The target is a thioredoxin family protein from Bacteroidota.

Target sequence: MIFNEASRHFSYPGFLDYAAQEVALNESRPERIADPKYAHYTKLNFQRMKRWDKTFVPDEQIIEQLKTAGPQEWWVITEAWCGDSAQNLPVIAALAREAGIPLHIVLRDENPGIMDQFLTNGSKSIPILVSFDQQGQQLFRWGPRPAAAQLLMEDWKANPAGRDFEAFELEMHRWYTENKGKDTQAAILDLV

Starting minibinder sequence: NDDDELNELGETEEERLERETAEFLARFAAKMAAKGVTPEEFAERMADYVFGSAGPNDDPFFR

Here is the predicted structure of the unmutated complex.
């Protein structure tokens, strides 16, 4: 199983601790701010994941169906700076926790050999969830985002209609907020 | 619940995050425009970064 080659992996609480440490380092070590996007989005995404953890209630019927699926373990390829990761990883983690599914998180840029096995149309798009059975056989993959969110992005790229990046980013965030993790949960259940 | 508290500007946590992101993007877009980056190029490369198809180590534009 390719994920055994990971340089390191995290639980979801461990990933949150990693993200908090990155935010603190960006603030205390000014030389790390050579890329201002990294500092901004790592902090924004950490705060979004904390809000998801306070507010998200996983669907009980989906949890029960996941419990009746055969033994499996979940691996997620992600990064703290990625917006779709912040919007989906808390949902994935809540489902895994409540269904008793082991969850492991790996960093994309530390694991290029793993990322290269899970490209989306040739791109290193994240997050990617991969499930394995007890024999290490891949059961399914999901990502990088729900189908409706993907359509919003494709529509904006094909026809911005005067929407700059800020307007588009806000539209995506509001879609995730209003959807409340419903589409992500349903899509994952359909693959199990 | 801390999510319902208002800050000194009368903002929820969500409203604060939206304002801080808008302020960041305005400053960063201005910096890139001074380097000759068009608004269309800025939007395309920012989307690649934020939505996970490119990261800080993939594209010099992010410097």
């Amino acid at each position: 199983m390719i994920f055994n080659e990971a340089s390191r992996h995290f639980s979801y609480p461990g990933f949150l601790d990693y993200a908090a440490q990155e935010v603190a380092l960006n603030e205390s070590r000014p030389e790390r701010i050579a890329d201002p996007k990294y500092a901004h989005y790592t902090k924004l995404n950490f705060q979004r994941m904390k809000r998801w953890d306070k507010t998200f209630v996983p669907d009980e019927q989906i949890i029960e169906q996941l419990k009746t699926a055969g033994p499996q373990e979940w691996w997620v390829i992600t990064e703290a700076w990625c917006g779709d990761s912040a919007q989906n990883l808390p949902v994935i983690a809540a489902l895994a926790r409540e269904a008793g599914i082991p969850l492991h998180i790996v960093l994309r840029d530390e694991n290029p050999g793993i990322m290269d096995q899970f490209l989306t149309n040739g791109s290193k798009s994240i997050p990617i969830l991969v499930s394995f059975d007890q024999q290490g056989q891949q059961l399914f993959r999901w990502g990088p985002r729900p189908a409706a969110a993907q359509l919003l992005m494709e529509d904006w790229k094909a026809n911005p209609a005067g929407r700059d990046f800020e307007a588009f980013e806000l539209e995506m965030h509001r879609w995730y907020t209003e959807n409340k993790g419903k589409d992500t949960q349903a899509a994952i259940l359909d693959l199990v | 619940n801390d999510d319902d508290e208002l800050n000194e500007l009368g903002e929820t946590e969500e409203e604060r995050l939206e304002r801080e992101t808008a302020e960041f993007l305005a400053r960063f877009a201005a910096k890139m425009a001074a380097k000759g980056v068009t608004p269309e190029e800025f939007a395309e490369r920012m989307a690649d970064y934020v939505f996970g198809s490119a990261g800080p180590n993939d594209d010099p534009f992010f410097r």

All structures and binding effects described here are computed rather than measured.

Trial 1 changes binder R to S at position 16 and F to D at position 51. Predicted binding is essentially unchanged from the parent, the best design so far. F51, in helix 2, lies against target M153, F165, F168 and M172. D51 instead forms a salt bridge with target R145 and a hydrogen bond to S125, which may offset the lost hydrophobic contact and its proximity to D84. Position 16 contributes little either way.

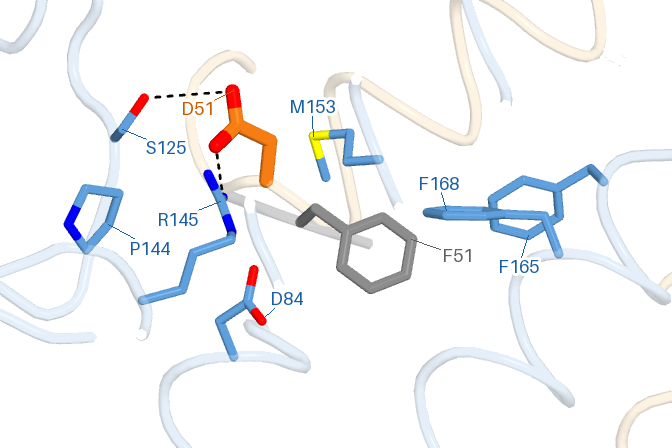
F to D at position 51 near target D84, S125, R145 and F165, with the old side chain gray, the new one orange and target residues blue. Only one of the repeated predictions is pictured each time, with dashes for its possible hydrogen bonds; the text follows the consensus of the predictions, so the two can differ.

Trial 2 substitutes E to D at position 14, A to G at 47 and G to K at 52. The predicted loss is large, and no reliable binding pose emerges. In the parent, E14 hydrogen-bonds to target H173, A47 touches W156 and F165, and the backbone of loop residue G52 bonds to R108 and I126. Lysine may crowd this close approach, and glycine may loosen helix 2, but the effects cannot be separated.

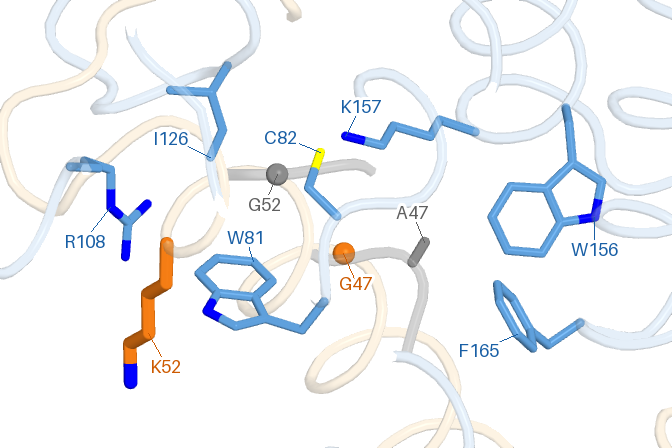
G to K at 52 and A to G at 47, overlaid on the parent's pose near target R108, I126 and W156.

Trial 3, with L to A at position 17 and M to W at 46, comes out behind in the prediction. A17 keeps contact with target L44 but exchanges Q47 for K43. W46 retains methionine's partners, target K37, Y41 and F165, and adds a hydrogen bond to Y41. However, binder E18 and T21 lose their links to target R174 and H40, suggesting that helix 1 shifts.

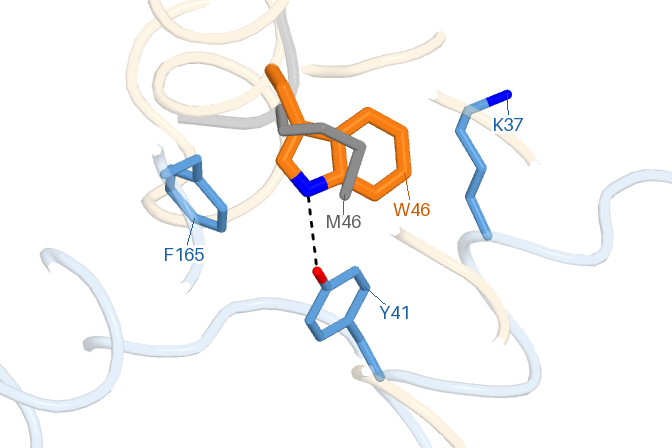
M to W at 46 beside target K37, Y41 and F165.

Trial 4 introduces F to L at position 28 and Y to F at 49, leaving predicted affinity about level. L28 still touches target K37 but no longer P36. F49 stays against target K37, Y41 and W81, while tyrosine's hydrogen bond to the Y38 backbone disappears. The hydroxyl appears dispensable.

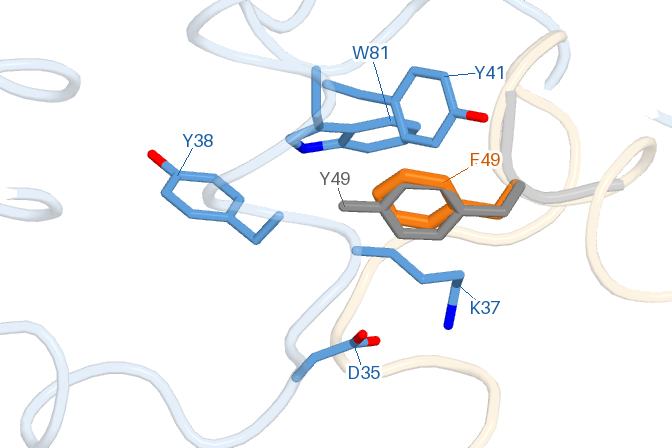
Y to F at 49 among target K37, Y38, Y41 and W81.

Trial 5 pairs T to S at position 21 with Y to F at 49. Neither a clear gain nor a clear loss is predicted. Position 21, in helix 1, switches its hydrogen bond from target H40 to E169, plausibly an even trade. F49 contacts target K37, Y38 and Y41.

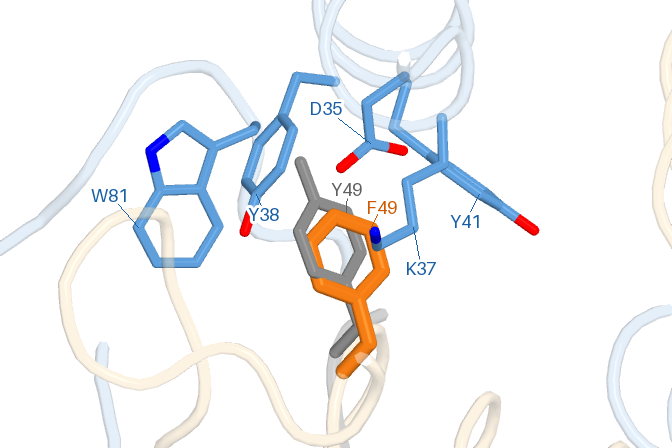
Y to F at 49 beside target K37, Y38 and Y41.

In trial 6, M to A at position 46 with Y to F at 49 is predicted to impair binding. Alanine reaches only target F165, whereas methionine also touches K37 and Y41. Since F49 is tolerated in trials 4 and 5, the shortened side chain at 46 is the likelier cause.

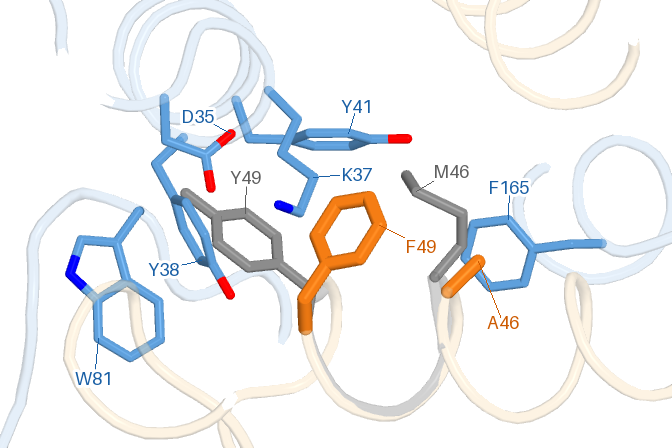
Y to F at 49 and M to A at 46 near target K37, Y41 and F165.

Trial 7 makes A to K at position 22 and F to E at 28, with little change in predicted binding. K22 rests against target E166, which alanine only grazes, and their charges are complementary. E28 keeps contact with target P36 but loses K37, so an aromatic ring seems unnecessary here.

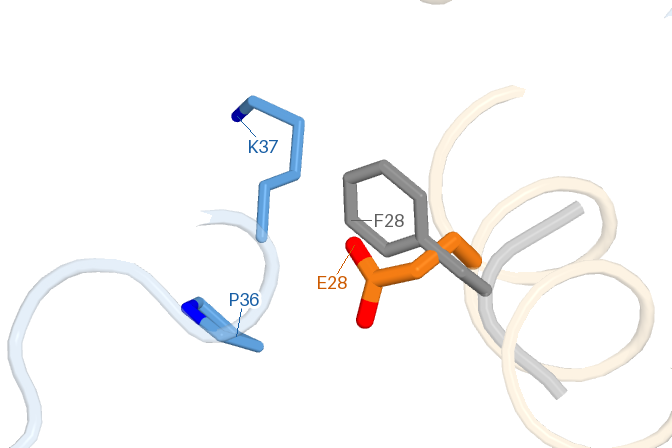
F to E at 28 next to target P36 and K37.

Trial 8 combines E to R at position 18, A to E at 22 and F to I at 24. Predicted affinity is much lower. Position 18 loses its salt bridge with target R174 and most of its contact with L170. E22 places a negative charge beside target E166, and I24 retains K37 and H40 but gives up P36. Charge repulsion and poorer packing could both contribute.

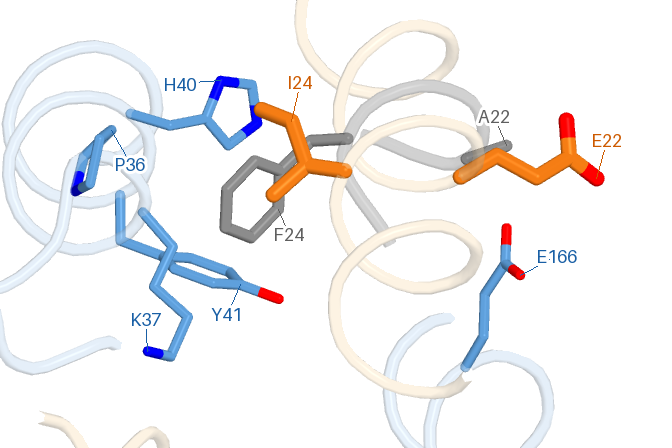
F to I at 24 and A to E at 22 near target P36, K37, H40 and E166.

Trial 9 substitutes L to K at position 25, F to L at 51 and G to V at 52. It falls far behind in the prediction, with no dependable placement on the target. The parent's L25 contacts target F165 and E166, and F51 occupies the adjoining hydrophobic patch. Given the tolerance of D51 in trial 1, a charge at 25 or a branched side chain at 52 is more suspect than losing the ring.

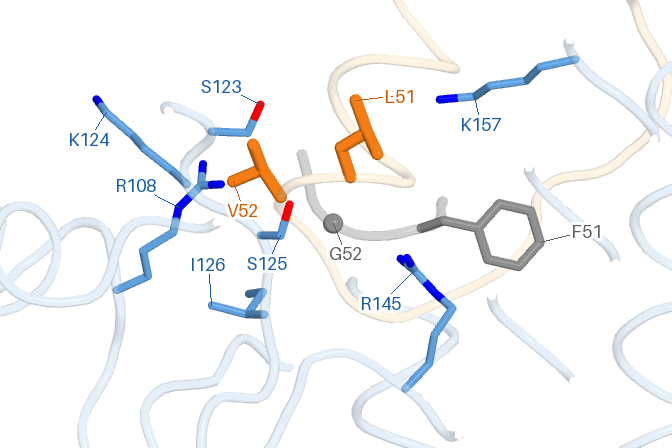
F to L at 51 and G to V at 52, superimposed on the parent's pose near target R108, I126 and R145.

Trial 10 changes E to R at position 14, L to F at 17 and E to D at 18. Predicted binding stays about the same. R14 trades the hydrogen bond to target H173 for contact with T177, near the like-charged R174. D18 keeps target L170 but loses the R174 salt bridge. F17 adds target R48 to leucine's partners L44 and Q47, which may compensate.

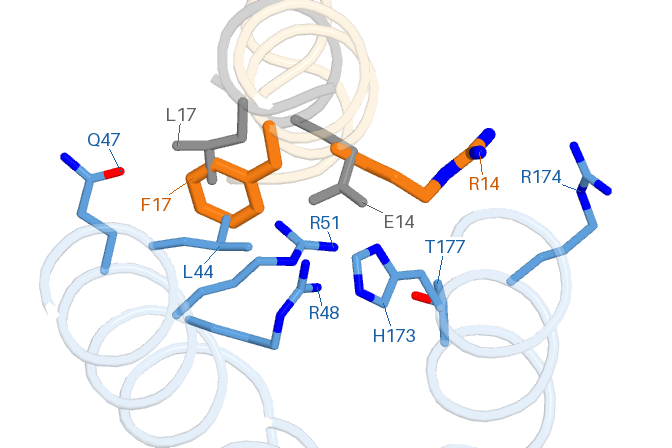
L to F at 17 and E to R at 14 near target L44, R48, H173 and R174.

In trial 11, F to W at position 28 and Y to D at 49 leave predicted affinity roughly unchanged. W28 only brushes target D35 and K37. D49 loses tyrosine's contacts with target Y41 and W81 but forms a salt bridge with K37, so charge pairing can apparently stand in for aromatic packing.

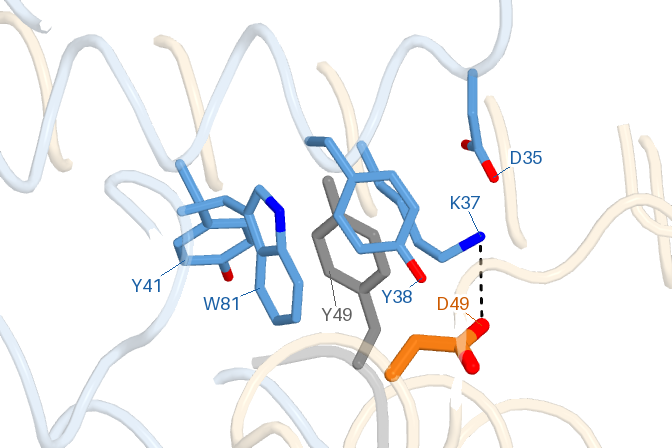
Y to D at 49 near target K37, Y38, Y41 and W81.

Trial 12 brings M to Y at position 46, G to F at 52 and A to D at 54. Predicted binding is sharply reduced, and the pose is too uncertain to assign contacts. The parent's A54 only skims target W81 and R108, whereas M46 and G52 sit closely against the target and may lack room for rings. As in trials 2 and 9, replacing G52 accompanies a large predicted loss, though never as the only substitution.

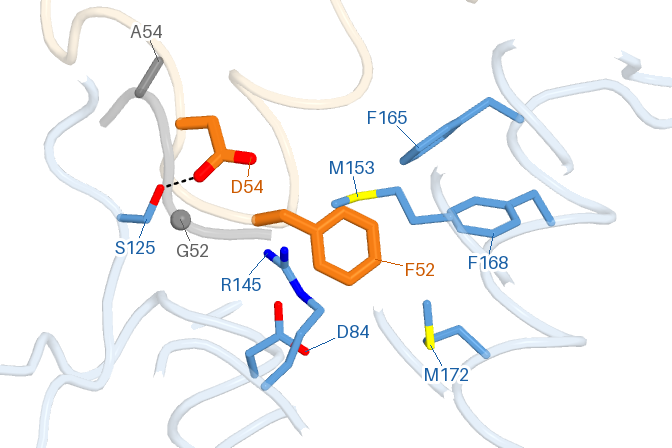
G to F at 52 and A to D at 54, shown with target D84, S125, R145 and F165.

Trial 13, with T to N at position 21 and N to E at 57, comes out ahead in the prediction. N21 hydrogen-bonds to both target H40 and E169, which threonine and serine each reach singly, and also touches L44. An amide can both donate and accept hydrogen bonds, which suits this site. Loop residue E57 makes no persistent contact, where asparagine grazed target D109, so N21 is the likelier contributor, though it is not tested alone. Both substitutions carry forward into the new parent.

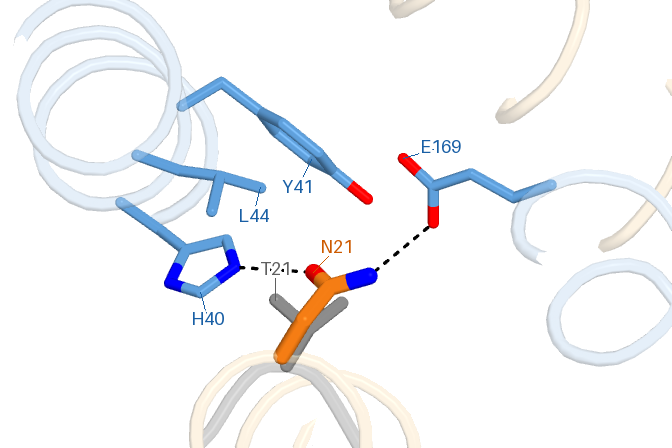
T to N at 21 among target H40, Y41, L44 and E169.

Trial 14 adds E to R at position 18, Y to F at 49 and F to D at 61. Predicted binding is improved. F49 loses the hydroxyl's hydrogen bond but lies against target K37, Y38, Y41 and W81, and binder N21 and F24 gain contacts with Y41. R18 keeps target L170 but faces R174 with a like charge instead of a salt bridge. Position 61 makes no lasting contact before or after. Closer engagement of target Y41 may help, but the contacts do not single out a cause. All three substitutions are kept in the parent.

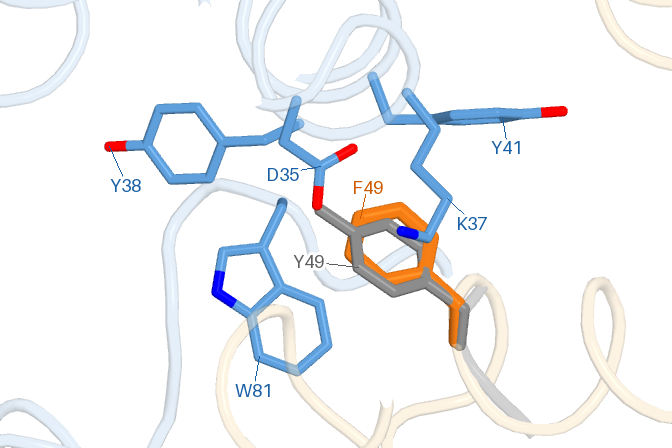
Y to F at 49 surrounded by target K37, Y38, Y41 and W81.

Trial 15 makes A to L at position 54 and R to E at 63, and the result is a predicted loss. L54 remains in only light contact, adding target Y38 to W81 and R108. The terminal R63 rests on target D35, whereas E63 merely grazes A34, perhaps repelled by the aspartate. Binder G52 also loses its backbone bonds to target R108 and I126, and F51 loses M153, suggesting that the loop is displaced.

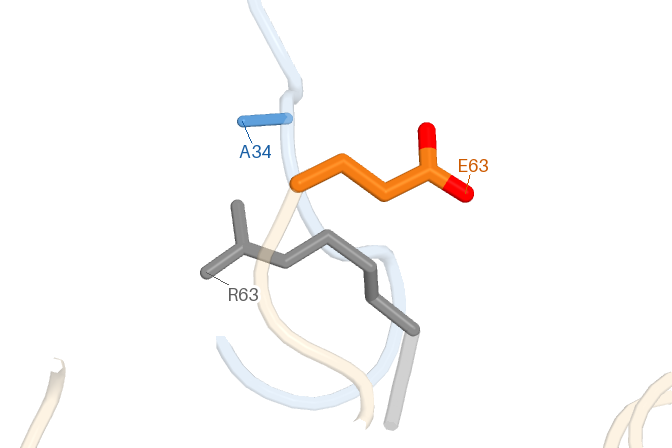
R to E at 63 near target A34, with the parent overlaid on the variant's pose.

The best design is that of trial 14, which comes out far ahead of the start in the prediction. It carries E to R at position 18, T to N at 21, Y to F at 49, N to E at 57 and F to D at 61, and its interface is modelled with confidence.

Final sequence: NDDDELNELGETEEERLRRENAEFLARFAAKMAAKGVTPEEFAERMADFVFGSAGPEDDPDFR

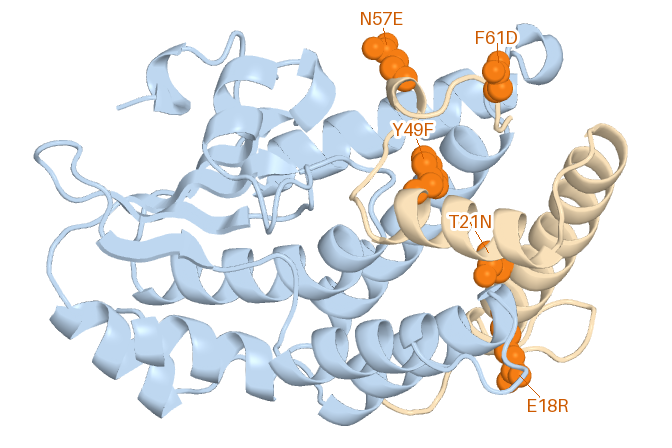
The final complex, with the target pale blue, the binder pale orange and side chains that differ from the start as orange spheres.

The predictions favor a binder that covers the target's surface around K37, Y41, L44 and F165 with hydrophobic side chains: leucine or phenylalanine at 17, F24, L25, M46 and V50, with A43 and A47 against target W156. They favor asparagine at 21, bonding to target H40, Y41 and E169, and glycine at 52, whose backbone meets target R108 and I126. Phenylalanine suits 49 and 51, although aspartate is tolerated at either, paired with target K37 or R145 respectively. Position 28 accepts varied side chains, and the salt bridge from position 18 is not required.

The predictions argue against replacing G52, against alanine or bulky rings at 46, and against acidic residues at 22 and 63, near target E166 and D35. These cautions remain inferences, because each comes from variants carrying several substitutions.